The target was the DUF4426 domain-containing protein from a Chthoniobacterales bacterium.

Target sequence: MKTQMISAGSALLFVATGLAAWLPAPGMADPSASPAPTAAKLVIEPSSSRLAGGTAKLAVNPLSRSGSNYVGDYRIKVIPYFFKNENGRLIIEVSEPKLQQMLEGGVTSFVGEAKANHSDLKHKITARATPAGRKSGALTFTVATDNGPLVFNTSYKIVPQ

Starting minibinder sequence: MSLDDLFDELMNEEYPDGSDEESYRRRTVRKLRRRGAPGQMTERQLRRNARRYDRQLREDGFSPEERELALEEFRRFYRRVKAELAA

Predicted starting complex, target first:
Amino acid sequence: MKTQMISAGSALLFVATGLAAWLPAPGMADPSASPAPTAAKLVIEPSSSRLAGGTAKLAVNPLSRSGSNYVGDYRIKVIPYFFKNENGRLIIEVSEPKLQQMLEGGVTSFVGEAKANHSDLKHKITARATPAGRKSGALTFTVATDNGPLVFNTSYKIVPQ
Amino acid sequence: MSLDDLFDELMNEEYPDGSDEESYRRRTVRKLRRRGAPGQMTERQLRRNARRYDRQLREDGFSPEERELALEEFRRFYRRVKAELAA
């Protein structure tokens, strides 16, 4: 057995001296106290989806970060079937690792739910973000419905408060 | 509440039970009968409400073609409600 590990092993207890190195970079201790609100909002641009005989338009108010979710209000207007108009609450699950992946330029997939305000209607949401910058990019946003998926090709921005 | 306001609500509000046109129409007829204003559904009123609806759809970013389809369906709905109130 080679004792080279013991030479490095003295470093193990001096990695406890690494406690001193734990203090180290004064600049480190401070800065990355990332401003808590740097990704406080997710803005999804209004967009449309075609369906048989009509068009659905999605509008989403800026979504607020809450835990690992972005939450807020949505509205869908459907023409010519105006009696299919819907508004409600949108929840999109974006974990901290996924948020970081997006901010680093990685294509990221996530899920969510839209719950209508005045019915028991709920829609499963699937989405894929394709970053174009650190805090913006393309977004494919799919809403599952009884008549098949509504696919919205839109964009997103991640903004502070 | 004016007839303009009523139709604005109907075109923009979600109804809990009204996911199909028939249910939505029946509810509209009931609201108009309760308000005692069936005779106020003139062609002039239709044109005014259609212009308001068109403006809202334009603000929502619907194309001219999409808006024309929506207005055609709105006029049909309006006239069906009017006919049912007159029956």

All structures and outcomes described here were predicted by computation, and none was measured experimentally.

Step 1 introduced R67K and A70S into binder helix 4. In silico, affinity declined relative to the starting design, which remained the baseline. A70 had rested against target I79, whereas R67 had made no consistent contact. The variant could not be placed reliably on the target. A hydroxyl may have been unwelcome beside the nonpolar isoleucine, but the two mutations were not tested separately.

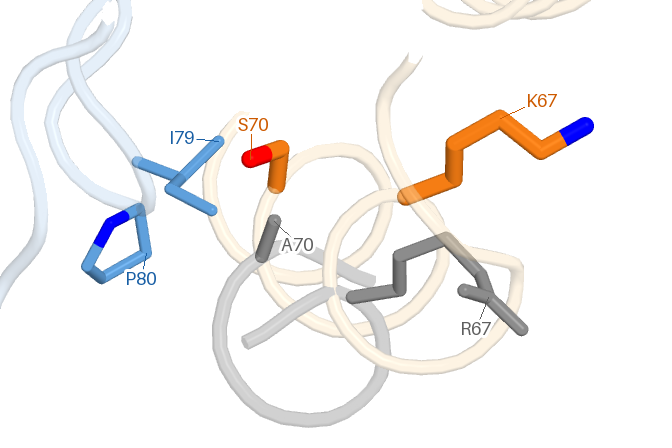
Binder A70S and R67K near target I79 and P80, with old side chains in gray, new ones in orange and target residues in blue. Throughout, dashed lines are the polar contacts of just the one model drawn; the text counts only contacts that most of the models share.

Step 2 made E21R in binder helix 2. With this mutation, predicted affinity held, and the baseline was kept. Glutamate and arginine both lay against target F83, suggesting that this contact relied on the aliphatic part of the side chain more than on its charge.

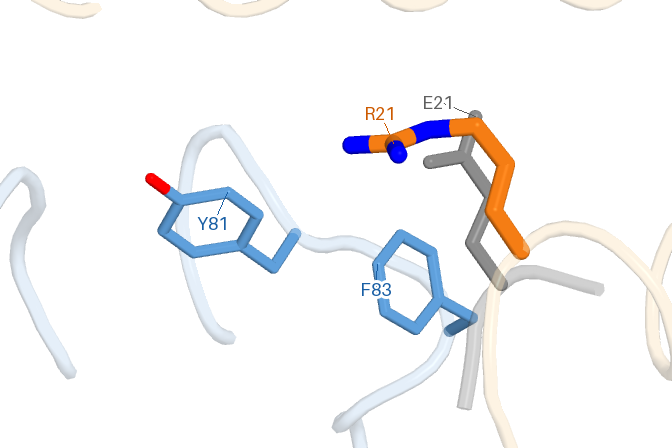
Binder E21R with target Y81 and F83.

Step 3 combined D60F in binder helix 3 with A70D in helix 4. The modeling suggested looser binding than the baseline, and the pair was discarded. D60 had formed a salt bridge with target K77, and A70 had contacted target I79. The variant's binding mode was uncertain. Losing the ion pair or placing a carboxylate against a hydrophobic side chain could each have contributed.

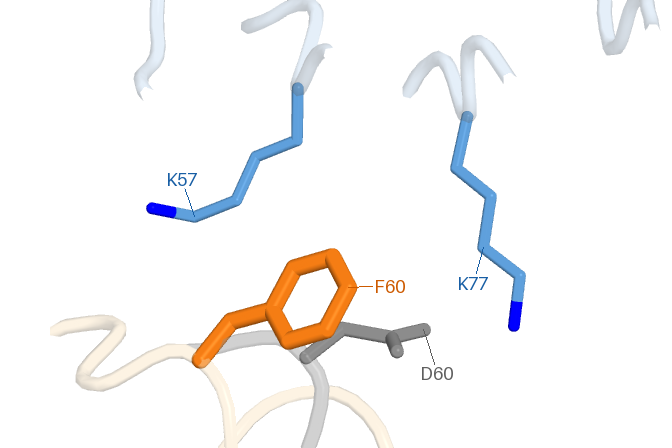
Binder D60F with target K57 and K77, the variant superimposed on the earlier design's pose.

Step 4 evaluated D60T alone. This binder was predicted to bind about as strongly as the baseline and was not adopted. Threonine gave up the salt bridge and only grazed target K57 and K77, while binder L57 lost contact with target I79. The salt bridge therefore appeared dispensable in this background.

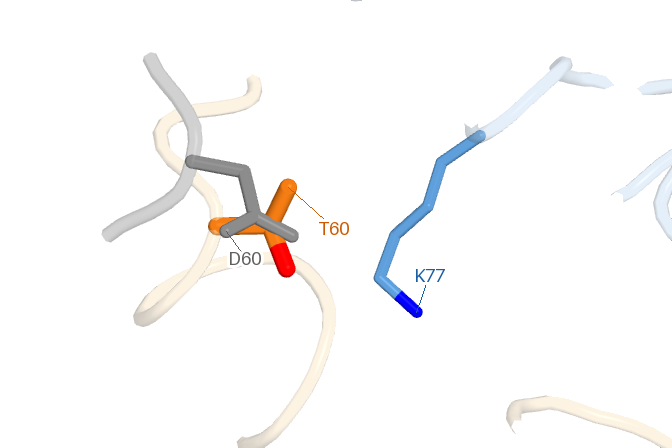
Binder D60T with target K77.

In step 5, E14D, in the loop after binder helix 1, produced predicted binding equivalent to the baseline, which was retained. E14 had contacted target E86, A116 and H118, with its negative charge close to that of E86. The shorter aspartate still touched target E86 and H118 and hydrogen-bonded to the target backbone at N117 and H118, without evident net benefit.

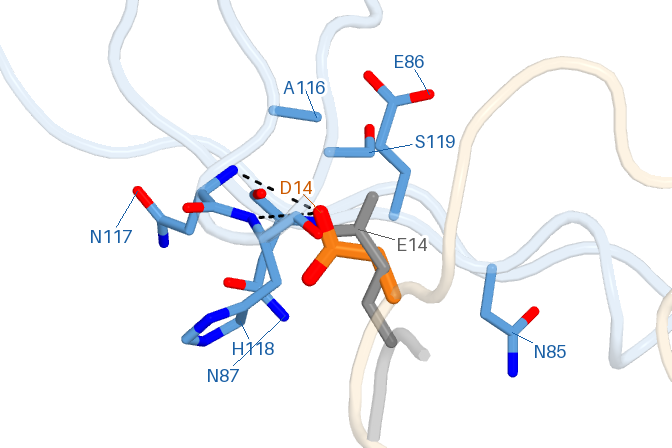
Binder E14D with target N85 to N87 and A116 to S119.

Step 6 introduced L10A into binder helix 1. Computed affinity improved over the baseline, and the mutation was carried forward. Leucine had made no persistent target contact, and alanine only brushed target F82, so direct contacts did not explain the gain. The smaller side chain may have let the surrounding residues settle more comfortably against the target.

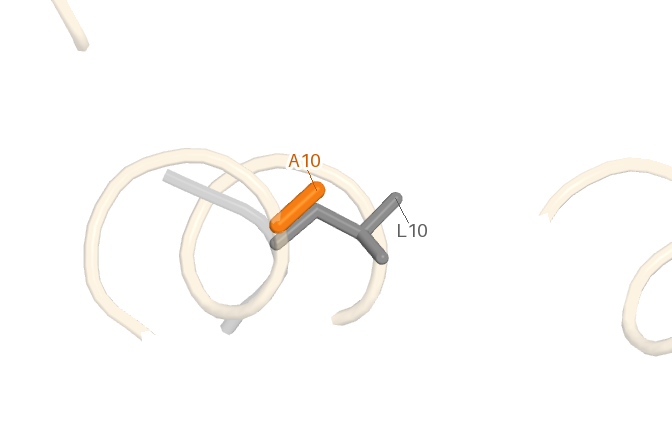
Binder L10A, with no target residue near enough to be drawn.

Step 7 combined Y15F and P16L in the binder's first loop with L69Y in helix 4. After these mutations, expected affinity was essentially unchanged, and none was kept. Y15 had lightly touched target F83 and N85, whereas F15 formed a main-chain hydrogen bond with the N85 backbone. Binder position 16 exchanged target H118 for K84, E86 and H123. Where L69 had skimmed target P80, Y69 lay against target G53 and P80 and hydrogen-bonded to the G53 backbone. These additions may have been offset at target K77, which lost its hydrogen bond to binder N12 and its packing with binder D60.

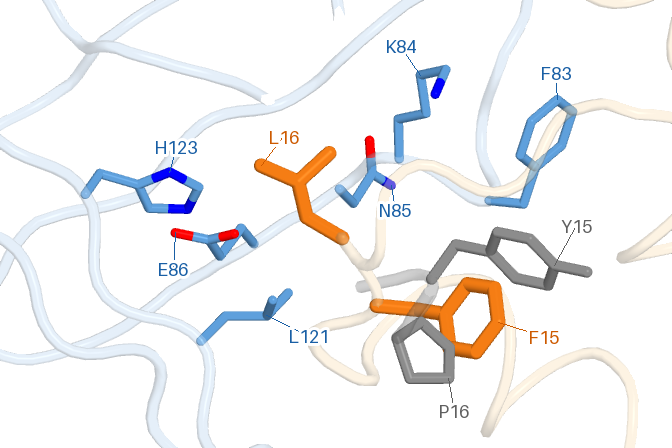
Binder P16L and Y15F with target F83 to E86, L121 and H123, the old binder superimposed on the new pose.

Step 8 paired S19F in the binder's first loop with D60Q in helix 3. The modeling suggested much looser binding than the baseline, and both were dropped. The S19 backbone had hydrogen-bonded to target K84, and D60 had paired with target K77. No dependable arrangement emerged for the variant. Because D60T had been tolerated, the bulky phenylalanine was a plausible cause, although an effect of glutamine could not be excluded.

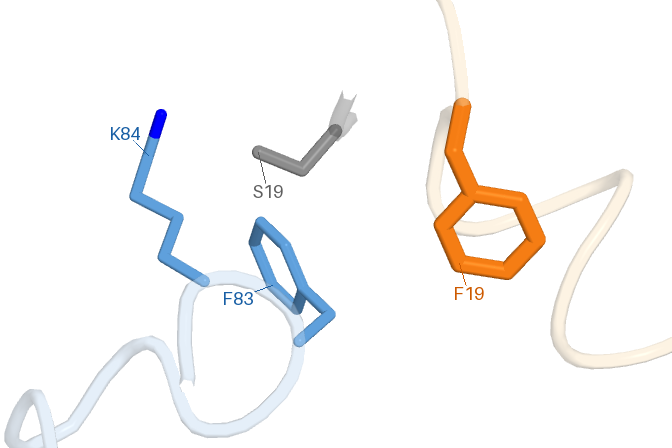
Binder S19F with target F83 and K84.

Step 9 evaluated Y15S in the first loop with E73F in helix 4. This binder was predicted to bind far more strongly than the baseline and replaced it. Unlike the marginally engaged Y15, S15 sat against target F83, hydrogen-bonded to its backbone and made a backbone-to-backbone bond with target N85. E73 had contacted target P80 and F82, whereas F73 covered P80, Y81, F82 and F83. Binder L69 also gained contact with target P80. An aromatic ring probably suited this nonpolar stretch better than a carboxylate, and serine may have allowed the loop to approach more closely, but their separate contributions were unresolved.

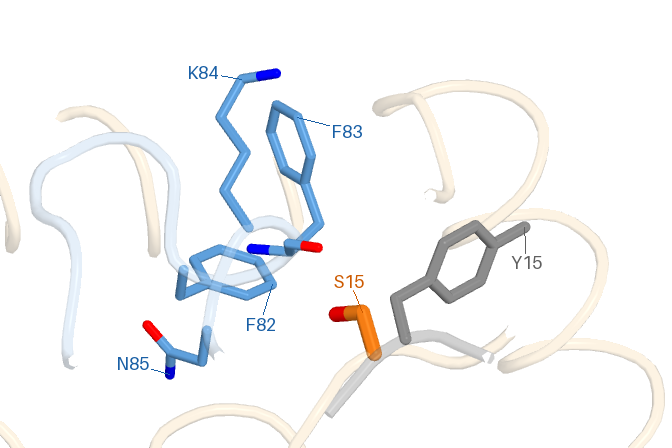
Binder Y15S with target F82, F83, K84 and N85.

In step 10, M11V in binder helix 1 and D20I in the following loop produced looser predicted binding than the baseline and were set aside. M11 had packed against target F82 and hydrogen-bonded through its backbone to target N85, and valine kept neither interaction. I20 engaged target F83 more fully than D20 had. The binder also shifted, bringing its F74 onto target F82 but separating its N12 from target K77 and its E14 from target E86 and the N117 backbone. A short, branched valine may have lacked methionine's reach, although either mutation could have driven the shift.

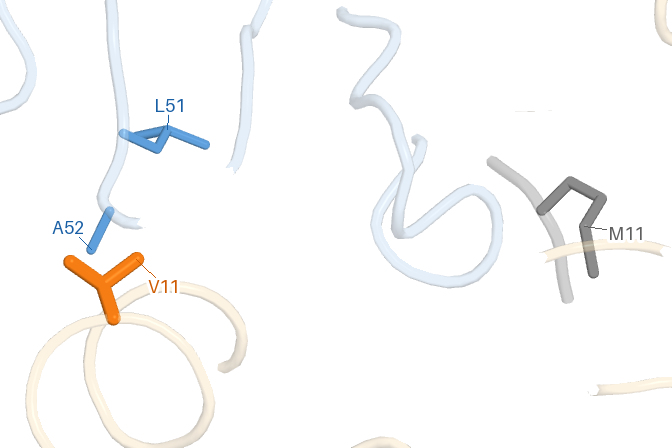
Binder M11V with target L51 and A52, the old binder superimposed on the new pose.

Step 11 introduced K82A into binder helix 4. In silico, affinity fell below that of the baseline, so lysine was retained. Neither side chain consistently touched the target, and the contacts offered no explanation.

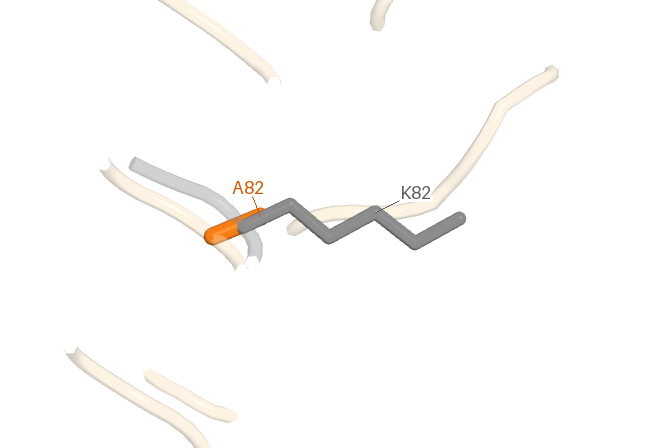
Binder K82A, with no target residue near enough to be drawn.

Step 12 combined N12E in binder helix 1, E14G in the adjoining loop and E72A in helix 4. As a result, predicted affinity increased, and all three entered the baseline. N12 had hydrogen-bonded to target K77, whereas E12 bonded through its backbone to target N87. G14 gave up glutamate's contacts with target E86, N87 and A116 to H118, and only grazed target F82, F83 and N85. Position 72 had no stable contact before or after. Elsewhere, binder A10 and E13 gained packing against target F82 and H118, respectively, and binder E66 lost its hydrogen bond to target T55. Binder S15 traded its earlier hydrogen bonds for a backbone-to-backbone bond with target F83. Glycine may have freed the loop while removing a negative charge near target E86, but no mutation was isolated.

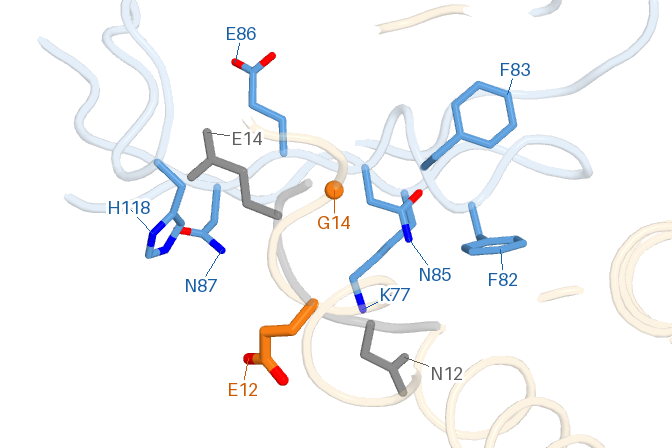
Binder E14G and N12E with target K77, F82, F83, N85 to N87 and H118.

Step 13 made A10T in binder helix 1, F62H in the loop between helices 3 and 4, and F73L in helix 4. The modeled complex suggested far weaker binding than the baseline, which stayed in place. T10 lost alanine's contact with target F82. H62 kept target I79 but not K57 or K77, and L73 kept target P80 and Y81 but not F82 or F83. Binder A70 moved from target I79 to P80, and the backbone of binder G61 lost its hydrogen bond to target K57. Reduced packing across several sites probably accounted for the decline.

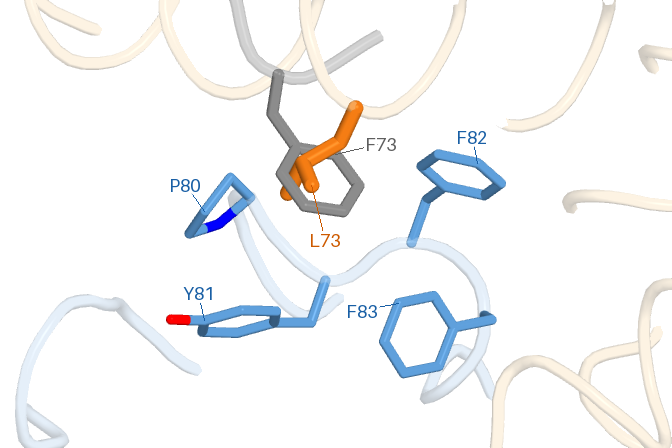
Binder F73L with target P80, Y81, F82 and F83.

Step 14 evaluated F62Y alone. This binder was expected to bind more weakly than the baseline and was not retained. Tyrosine preserved the contacts with target K57 and I79 but lost that with K77. Target K57 gained a salt bridge to binder E66 and lost its hydrogen bond to the binder G61 backbone. That bond had also disappeared in the variant containing F62H, suggesting that a more polar ring fitted this site less well than phenylalanine.

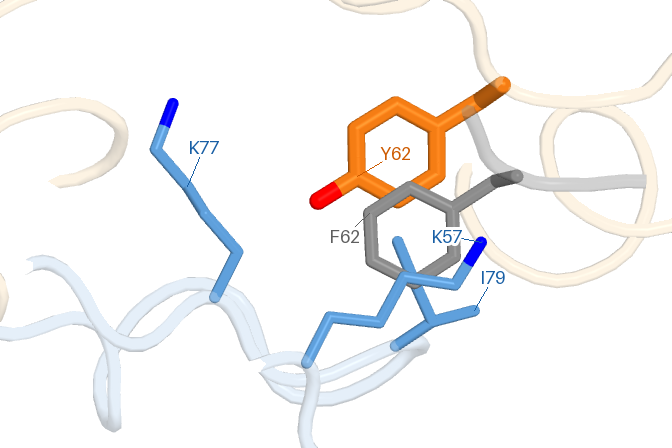
Binder F62Y with target K57, K77 and I79.

In step 15, E13N in binder helix 1 produced predicted binding comparable to the baseline and was not carried forward. Asparagine maintained the packing against target H118 and added hydrogen bonds to target N87 and H118. Binder F7 also gained contact with target F82, and binder G14 formed a main-chain bond with the target N85 backbone. The new polar interactions may have done little more than replace bonds to water.

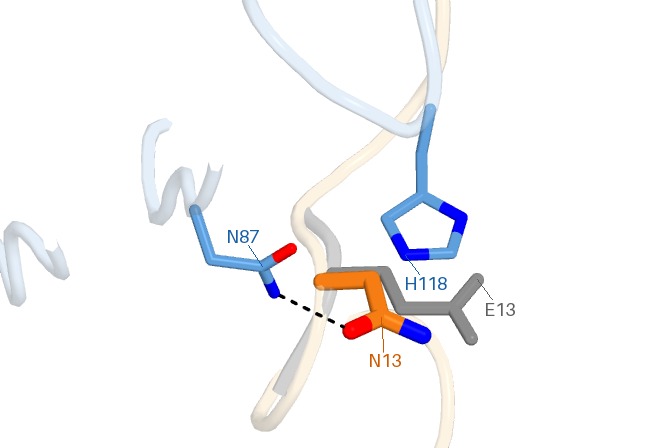
Binder E13N with target N87 and H118.

The best design overall came from step 12 and carried L10A, N12E, E14G, Y15S, E72A and E73F. Its interface was modeled with confidence, and its predicted binding was far stronger than that of the starting design.

Final sequence: MSLDDLFDEAMEEGSPDGSDEESYRRRTVRKLRRRGAPGQMTERQLRRNARRYDRQLREDGFSPEERELALAFFRRFYRRVKAELAA

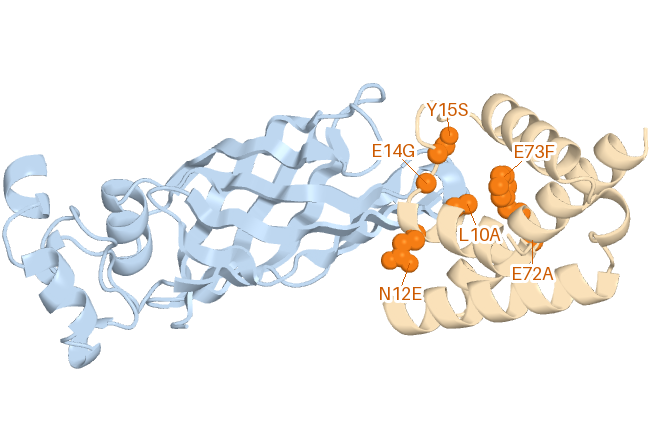
The whole final complex, with the target in pale blue, the binder in pale orange and side chains that differ from the start as orange spheres.

Taken together, the predictions favored a binder that enclosed the target's P80 to F83 stretch in largely nonpolar side chains. Binder F73 spanned this stretch, while binder A10, M11, Y24, Y53, F74 and F77 gathered around target F82. A second patch, at target I79, was covered by binder F62, E66 and A70. Single mutations supported alanine over leucine at binder position 10 and phenylalanine over tyrosine at 62. Combined mutations pointed, less directly, to an aromatic ring at 73, a long nonpolar side chain at 11, a small nonpolar one at 70 and small residues at 14 and 15. The binder's hydrogen bonds came mainly from its backbone, reaching target K57, F83, K84, N85 and N87.

The predictions disfavored polar rings at binder position 62 and, for unexplained reasons, alanine in place of binder K82. They also disfavored variants that included a polar residue at 70, a bulky one at 19, valine at 11 or leucine at 73. Exchanging one polar side chain for another at 13, 14, 21 or 60, as a single mutation, made little predicted difference.